Q: The target is an HTH arsR-type domain-containing protein from Thermodesulfobacteriales.

Target sequence: MKWSKEAWRKVAVVEHRILRALEEGPKSVPELAEALKLSPEEVLLAVSGLLRSKKIEPQPKSRRERFFRYGLKETSEKVRGLEK

Starting binder: MNMLEFIEFLMKLLEKALKKVPKKSRKELEDALEFLRNVRRGYKELIEWYKEKGASEEEAEAAAGSSELVTEILKERVMEAIFEAMKANAKNQ

Backbone model:
């Protein structure tokens, strides 16, 4: 299915902003929404896309946390490539 | 069907597909199930967040889960996983 170029470009922009914010450390959907001044719905849409493309992963949640945090996903192949 | 019910439906499709392939050909199906679990978790958390702010169940589900773009992301991932599992199964035979 084809989406409007405007809608798809907005998702890609939010995904990029999320990836940059996660360089500081794992963040939950509400934390990302606050940091980026976006609605939690907008963040969850972008998080879904980043999960699909395997660029982020959920972190273990402590009992004090209500929300899972997401962190940048590094693969063994990518790390090995950088070393070589 | 709401977003959580749709995710559950897609998860059932993936589980049926898992039964049709040997364990060595299941990686993409298992990855897609994990993806769906993560998205489902996000929607459950968001729905609860809206309910804590005073929304009804119906209002929370509407606010959290009405995006056609998310639906498309979910469908494409499931179709991709089934296709890759079939391709891997053919290669392993």
């Amino acid at each position: 299915m084809k989406w409007s170029k405007e809608a798809w470009r907005k998702v890609a922009v939010v995904e990029h902003r999320i990836l940059r914010a996660l360089e500081e450390g794992p963040k939950s959907v509400p934390e990302l929404a606050e940091a980026l001044k976006l609605s939690p719905e907008e963040v969850l849409l972008a998080v879904s896309g980043l999960l699909r493309s395997k660029k982020i992963e959920p972190q273990p949640k402590s009992r004090r946390e209500r929300f899972f945090r997401y962190g940048l996903k590094e693969t063994s192949e990518k790390v090995r490539g950088l070393e070589k | 069907m709401n977003m959580l019910e749709f995710i559950e439906f897609l998860m059932k499709l993936l589980e049926k597909a898992l039964k049709k392939v040997p364990k060595k050909s299941r990686k993409e199906l298992e990855d897609a199930l994990e993806f769906l679990r993560n998205v489902r978790r996000g929607y459950k958390e968001l729905i609860e967040w809206y309910k804590e702010k005073g929304a009804s169940e119906e209002e929370a589900e509407a606010a959290a889960g009405s995006s056609e773009l998310v639906t498309e992301i979910l469908k494409e991932r499931v179709m991709e996983a089934i296709f890759e599992a079939m391709k891997a199964n053919a290669k392993n035979q």

A: All structures and binding outcomes here are computed, not measured.

Q: The first trial is E52F+E76Q+R77N. The binder's E52 forms a salt bridge with target R66, while its E76 and R77 both meet target R52. Briefly, what does this do to predicted binding?

A: It impairs it. The binder shifts: F52 rests against target R66, N77 hydrogen-bonds to target R52, and Q76 finds no lasting partner. Giving up two salt bridges may cost more than the new contacts repay.

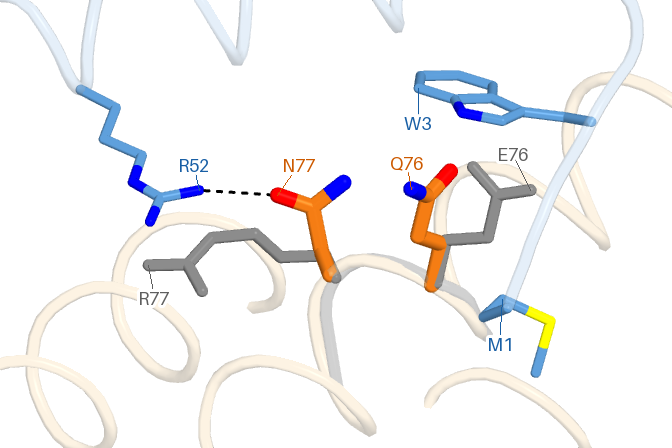
R77N and E76Q near target M1, W3 and R52, with the old binder overlaid on the new pose, old side chains gray, new ones orange and target residues blue. Only one of the repeated predictions is pictured each time, with dashes for its possible hydrogen bonds; the description keeps to bonds found in a majority of the models.

Q: Binder Y43 touches target L44, L69 lies against target W3, A7, W8 and L45, and E76 pairs with target R52. Is Y43F+L69I+E76D harmful or helpful?

A: Very harmful, the prediction suggests, with no reliable placement of the binder. Isoleucine's branching or aspartate's shorter reach could spoil the fit, but neither is tested alone.

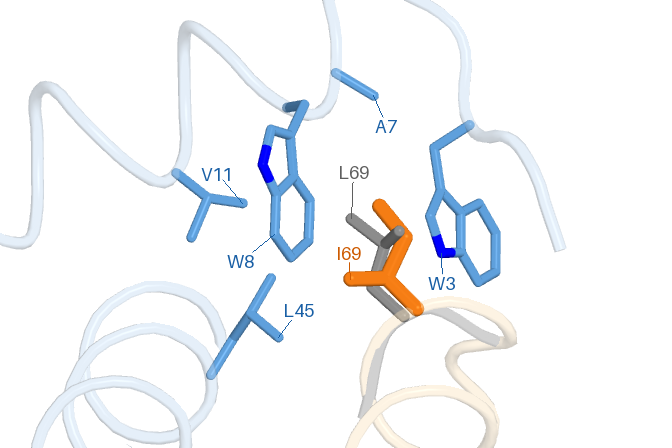
L69I, overlaid on the earlier pose, near target W3, A7, W8 and L45.

Q: Binder E28 has no regular partner, E52 pairs with target R66, and E72 touches target M1 and W3. Does the E28Y+E52Q+E72M variant hold on more tightly?

A: Seemingly not; its predicted grip loosens, and its position is uncertain. Glutamine cannot keep the salt bridge to target R66, which may contribute.

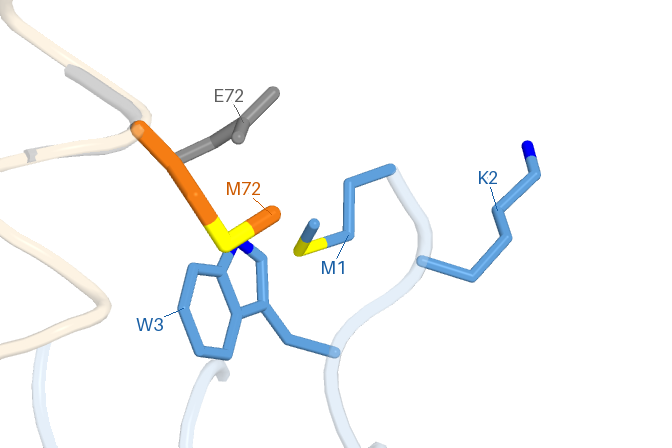
E72M, overlaid on the earlier pose, beside target M1, K2 and W3.

Q: Binder E45 touches target F67 and hydrogen-bonds to the backbone of F68. Binder L46 meets target P40 and E41, and E80 pairs with target R52. How does E45N+L46M+E80D affect predicted binding?

A: It impairs it badly, leaving no trustworthy pose. Asparagine and aspartate are both shorter than glutamate and might fall short of their partners.

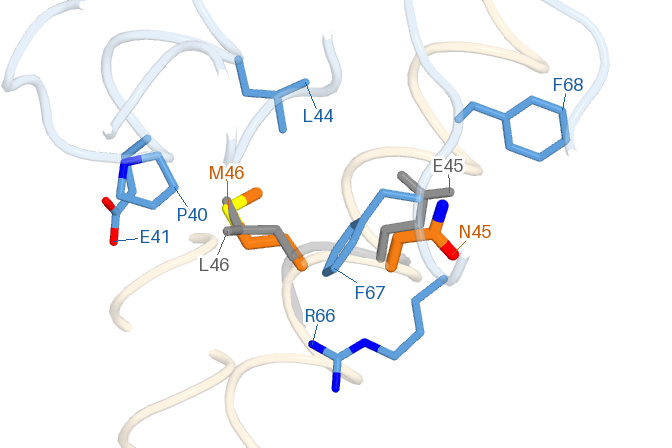
L46M and E45N, overlaid on the earlier pose, near target P40, E41, L44, F67 and F68.

Q: Binder V39 touches target S48, E52 pairs with target R66, and I73 leans on target R52. Is V39Y+E52M+I73V harmful or helpful?

A: Very helpful in the prediction, and it becomes the best design so far. The binder settles differently. Y39 spreads over target L44, L45 and S48, its backbone hydrogen-bonding to S48. M52 lies against target R66 and F67, and V73 meets target L45. Covering more nonpolar surface plausibly outweighs the lost salt bridges, though the three substitutions share the credit.

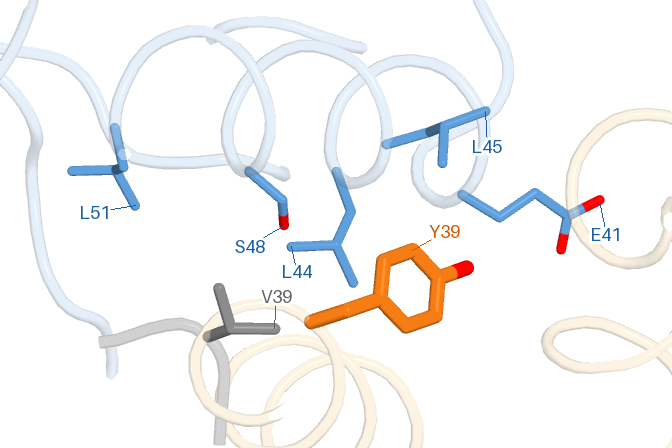
V39Y near target L44, L45 and S48.

Q: In this design, binder F35 covers target L45, S48, G49 and R52. Binder E45 still meets target F67 and F68, and L46 meets target P40 and E41. Does F35H+E45L+L46F hold on more tightly?

A: Seemingly not; the modelled grip loosens sharply, and no dependable pose emerges. Histidine is more polar than phenylalanine, leucine cannot make glutamate's hydrogen bond, and F46 adds bulk, so there are several suspects.

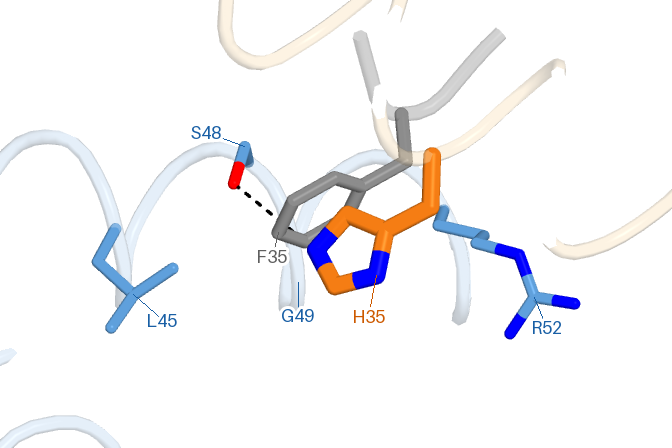
F35H beside target L45, S48, G49 and R52.

Q: Binder E72 now only grazes target W3, while V78 and E80 have no consistent partner. Briefly, E72K+V78A+E80K and predicted binding?

A: It improves it, and all three are carried forward. K72 touches target S4, K80 lies against target W3 and W8, and A78 stays out of contact. Binder E76 gains hydrogen bonds to target W8 and the S4 backbone, and M79 reaches target W3. Lysine's long chain and positive charge suit tryptophan rings, which may help secure this end.

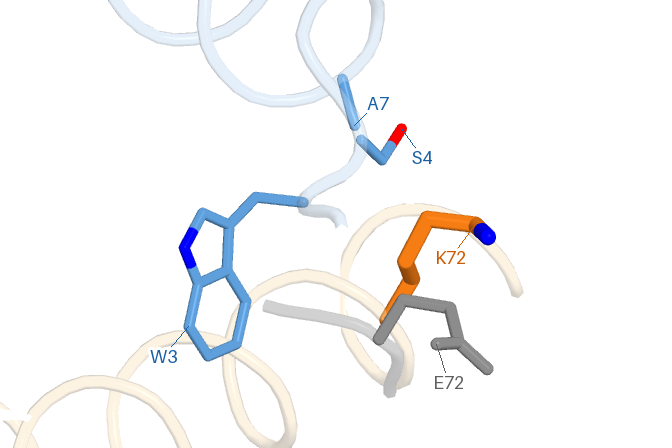
E72K near target W3, S4 and A7.

Q: Binder N38 touches target S48 and L51, G42 brushes target L44, and A64 brushes target E41. Is N38A+G42A+A64L harmful or helpful?

A: Apparently very harmful, and the prediction cannot place the binder with confidence. Enlarging two small residues close to the target might crowd the interface, while A38 offers less surface.

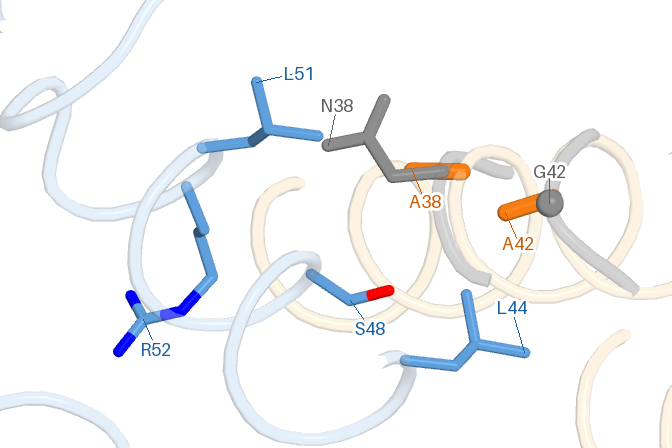
N38A and G42A near target L44, S48 and L51.

Q: Binder R41 skims target L51, F68 and Y70. E45 meets target F67 and F68, and E76 holds target W3, S4 and W8. Does R41T+E45Q+E76R grip more tightly?

A: Seemingly not; predicted binding is much weaker. Q45 still touches target F67 and F68, but T41 and R76 make no lasting contact. Arginine's side chain cannot accept the hydrogen bonds that glutamate did, a likely part of the loss.

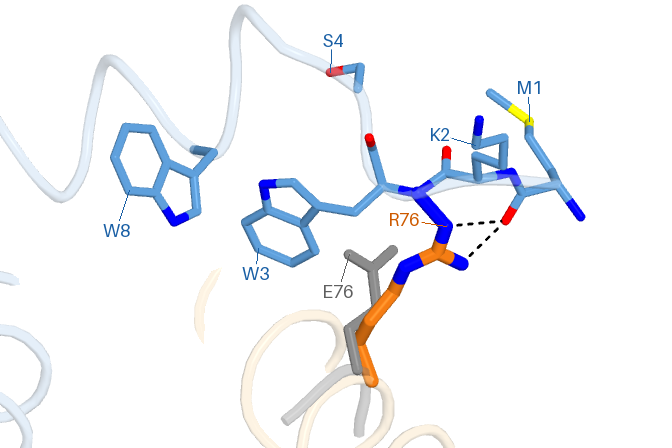
E76R near target W3, S4 and W8.

Q: Binder Y39 covers target L44, L45 and S48, V73 touches target V11 and L45, and R77 rests on target W8, near the like-charged R52. What does Y39E+V73I+R77M do to predicted binding?

A: It impairs it. E39 hydrogen-bonds to target S48 but leaves both leucines, I73 touches target A7 and L45, and M77 only grazes target R52. Removing a charge clash evidently does not make up for the rest, perhaps because the ring's nonpolar cover is gone.

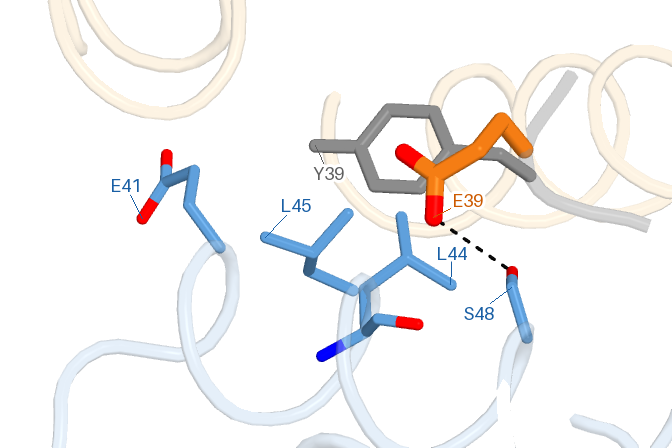
Y39E beside target L44, L45 and S48.

Q: Binder F35 sits on the target's L45 to R52 stretch, L46 on target P40, E41 and L44, and V73 on target V11 and L45. Is F35H+L46F+V73F harmful or helpful?

A: Very harmful, by the prediction, despite new contacts. H35 hydrogen-bonds to the target backbone at L45 and G49, F46 reaches target V29, P30, P40 and F67, and F73 adds target W8. However, binder Y39 stops resting on target S48, and E45 loses its hydrogen bond. The larger rings may push their neighbours out of place.

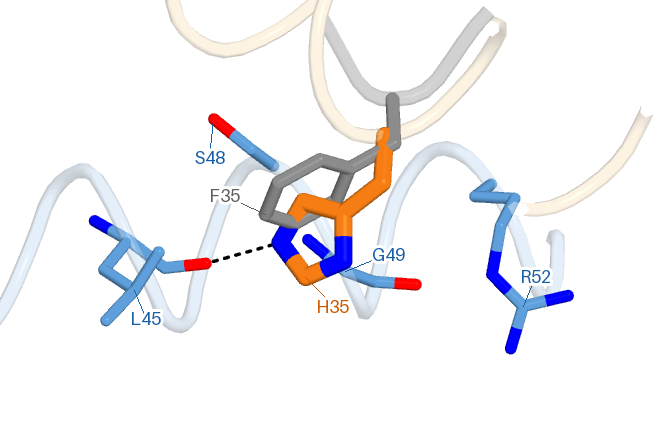
F35H near target L45, S48, G49 and R52.

Q: With binder F35 and V73 both on target L45, and R41 skimming target L51, F68 and Y70, does F35A+R41K+V73E hold on more tightly?

A: Seemingly not; the computed grip loosens greatly, with no convincing pose. Alanine removes a ring, and glutamate brings a charge to a nonpolar patch. Either could be costly.

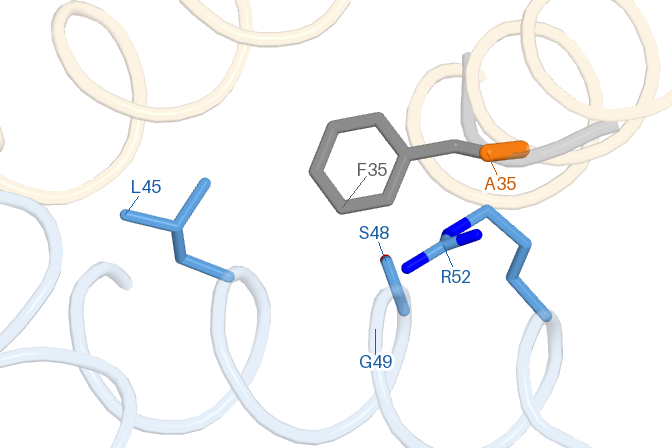
F35A, overlaid on the earlier pose, near target L45, S48, G49 and R52.

Q: Binder D31 touches target R52, F35 covers the target's L45 to R52 stretch, and E45 bonds to the target's F68 backbone. Briefly, D31E+F35L+E45L and predicted binding?

A: It impairs it severely. E31 and L35 have no stable contacts, and the binder's new L45 touches target L44 instead of F67 and F68. Both variants carrying E45L fare badly, hinting that leucine is unsuitable there, though it never appears alone.

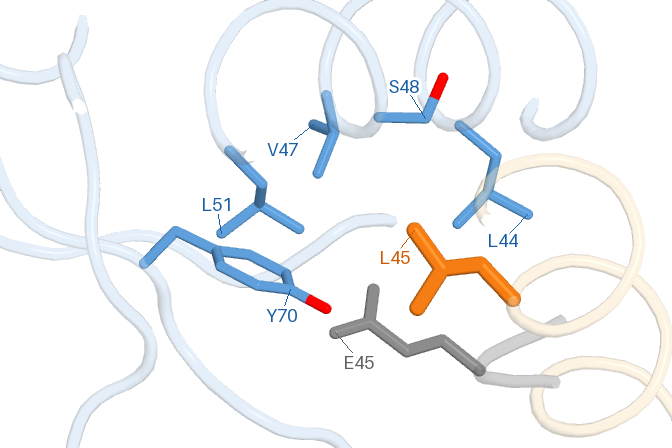
E45L near target L44, S48 and L51, with the old binder overlaid on the new pose.

Q: Binder Y43 grazes target L44, Y50 hydrogen-bonds to target E41, and A64 brushes that same glutamate. Is Y43E+Y50F+A64G harmful or helpful?

A: Very harmful, the prediction suggests. All three new residues make only glancing contact. F50 lacks the hydroxyl that bonded to target E41, and glycine may destabilize its helix, but the small contact changes do not fully explain so large a drop.

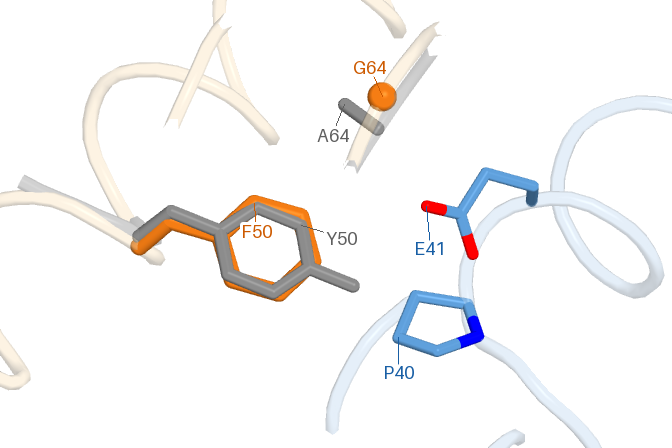
Y50F and A64G beside target P40 and E41.

Q: Binder L69 touches target A7, K10 and E42, V70 touches target E41 and L45, and M79 touches target W3. Does L69S+V70L+M79F hold on more tightly?

A: Seemingly not; its predicted grip is far looser. S69 and F79 lose touch, and L70 keeps only target E41. Binder K72 also leaves target S4, and E76 leaves target W8, suggesting that this whole binder helix sits less snugly.

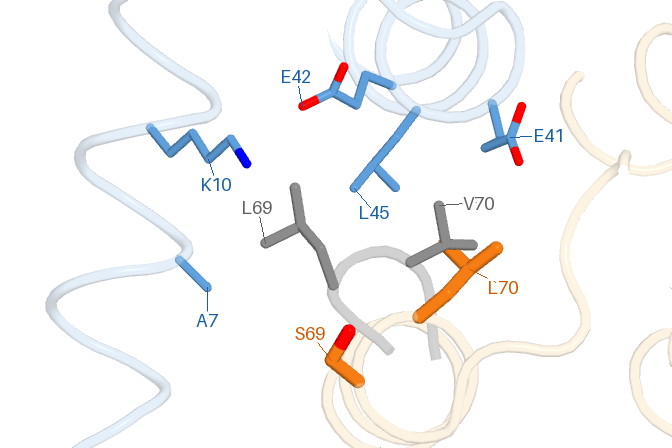
V70L and L69S near target A7, K10, E41, E42 and L45.

Q: Binder F35 lies on target L45, S48, G49 and R52, R41 skims target L51, F68 and Y70, and A63 brushes target E41. What does F35Y+R41A+A63M do to predicted binding?

A: It has essentially no effect, so the best design so far stands. Y35 keeps most of the ring's contacts and hydrogen-bonds to the target's L45 backbone. A41 is out of contact and M63 only grazes target E41, so the binder's R41 seems dispensable.

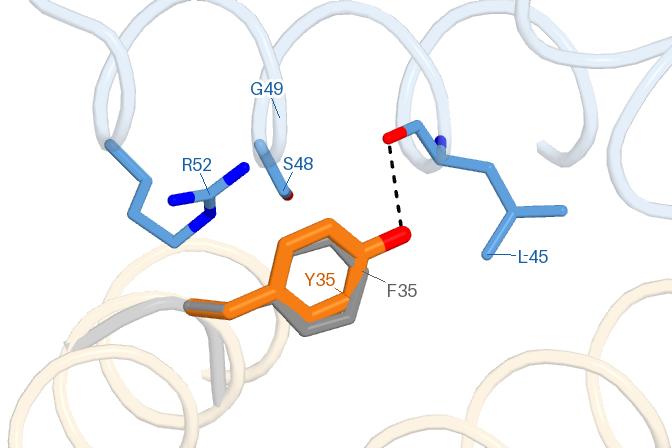
F35Y beside target L45, S48, G49 and R52.

Q: Binder N38 touches target S48 and L51, Y39 covers target L44, L45 and S48, and K80 lies on target W3 and W8. Is N38Y+Y39N+K80I harmful or helpful?

A: Harmful, according to the prediction. Y38 and I80 keep their predecessors' partners, while N39 hydrogen-bonds to target S48 but leaves the leucines uncovered. As with Y39E, a smaller polar side chain seems a poor replacement for the ring.

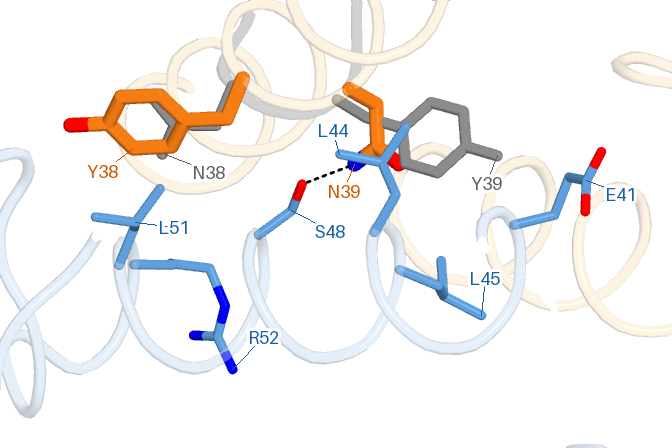
Y39N and N38Y near target L44, L45, S48 and L51.

Q: Binder N38 meets target S48 and L51, E45 meets target F67 and F68, and L69 meets target A7, K10 and E42. Does N38W+E45T+L69N hold on more tightly?

A: Seemingly not; its modelled grip stays similar, and it is not kept. W38 extends to target P58, T45 touches target R66 and F67, and N69 keeps only target A7. Gains may offset losses. The hydrogen bonds from binder E45 and Y50 both disappear, so neither looks indispensable.

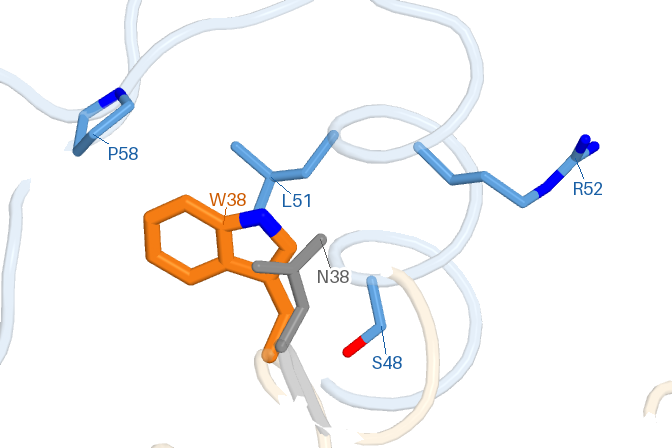
N38W near target S48, L51 and P58.

Q: Binder F35 covers target L45, S48, G49 and R52, while E58 and K91 have no regular target partner. Briefly, F35L+E58K+K91E and predicted binding?

A: It improves it, and all three are kept. L35 touches only target S48, K58 and E91 stay out of contact, and binder N38 gains a hydrogen bond to the target's S48 backbone. The contacts do not readily explain the gain. F35L also appeared in a much poorer variant, so its effect may depend on the accompanying substitutions.

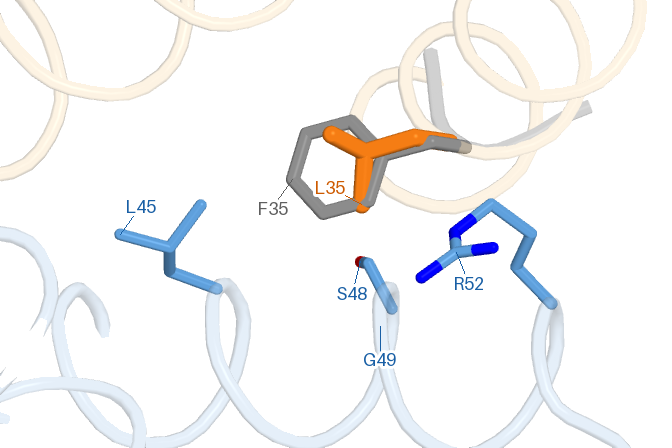
F35L beside target L45, S48, G49 and R52.

Q: Which design is best overall?

A: That last one, which carries F35L+V39Y+E52M+E58K+E72K+I73V+V78A+E80K+K91E. It is predicted to bind far better than the start, with a confidently modelled interface.

Final binder: MNMLEFIEFLMKLLEKALKKVPKKSRKELEDALELLRNYRRGYKELIEWYKMKGASEKEAEAAAGSSELVTKVLKERAMKAIFEAMKANAENQ

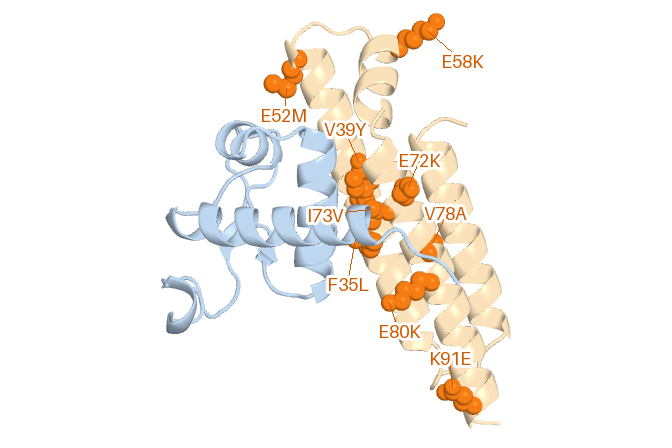
The final complex, with the target pale blue, the binder pale orange and side chains that differ from the start as orange spheres.

Q: What does this target want from a binder?

A: The predictions favor nonpolar cover for target L44 and L45, from an aromatic ring at binder position 39 and modest aliphatic side chains at 46, 70, 73 and 74. Leucine, phenylalanine or tyrosine can serve at binder 35, beside target S48.

On one flank, binder W49 and M52 lie against target F67, and Y50 hydrogen-bonds to target E41. On the other, the predictions favor glutamate at binder 76, bonding to target S4 and W8, with lysines at 72 and 80 and methionine at 79 around the target's W3, S4 and W8.

They disfavor variants with smaller polar residues at binder 39, added bulk at 42, 46 or 73, leucine at 45, a charge at 73, or arginine at 76. Because every trial combines substitutions, these preferences are inferences about each position.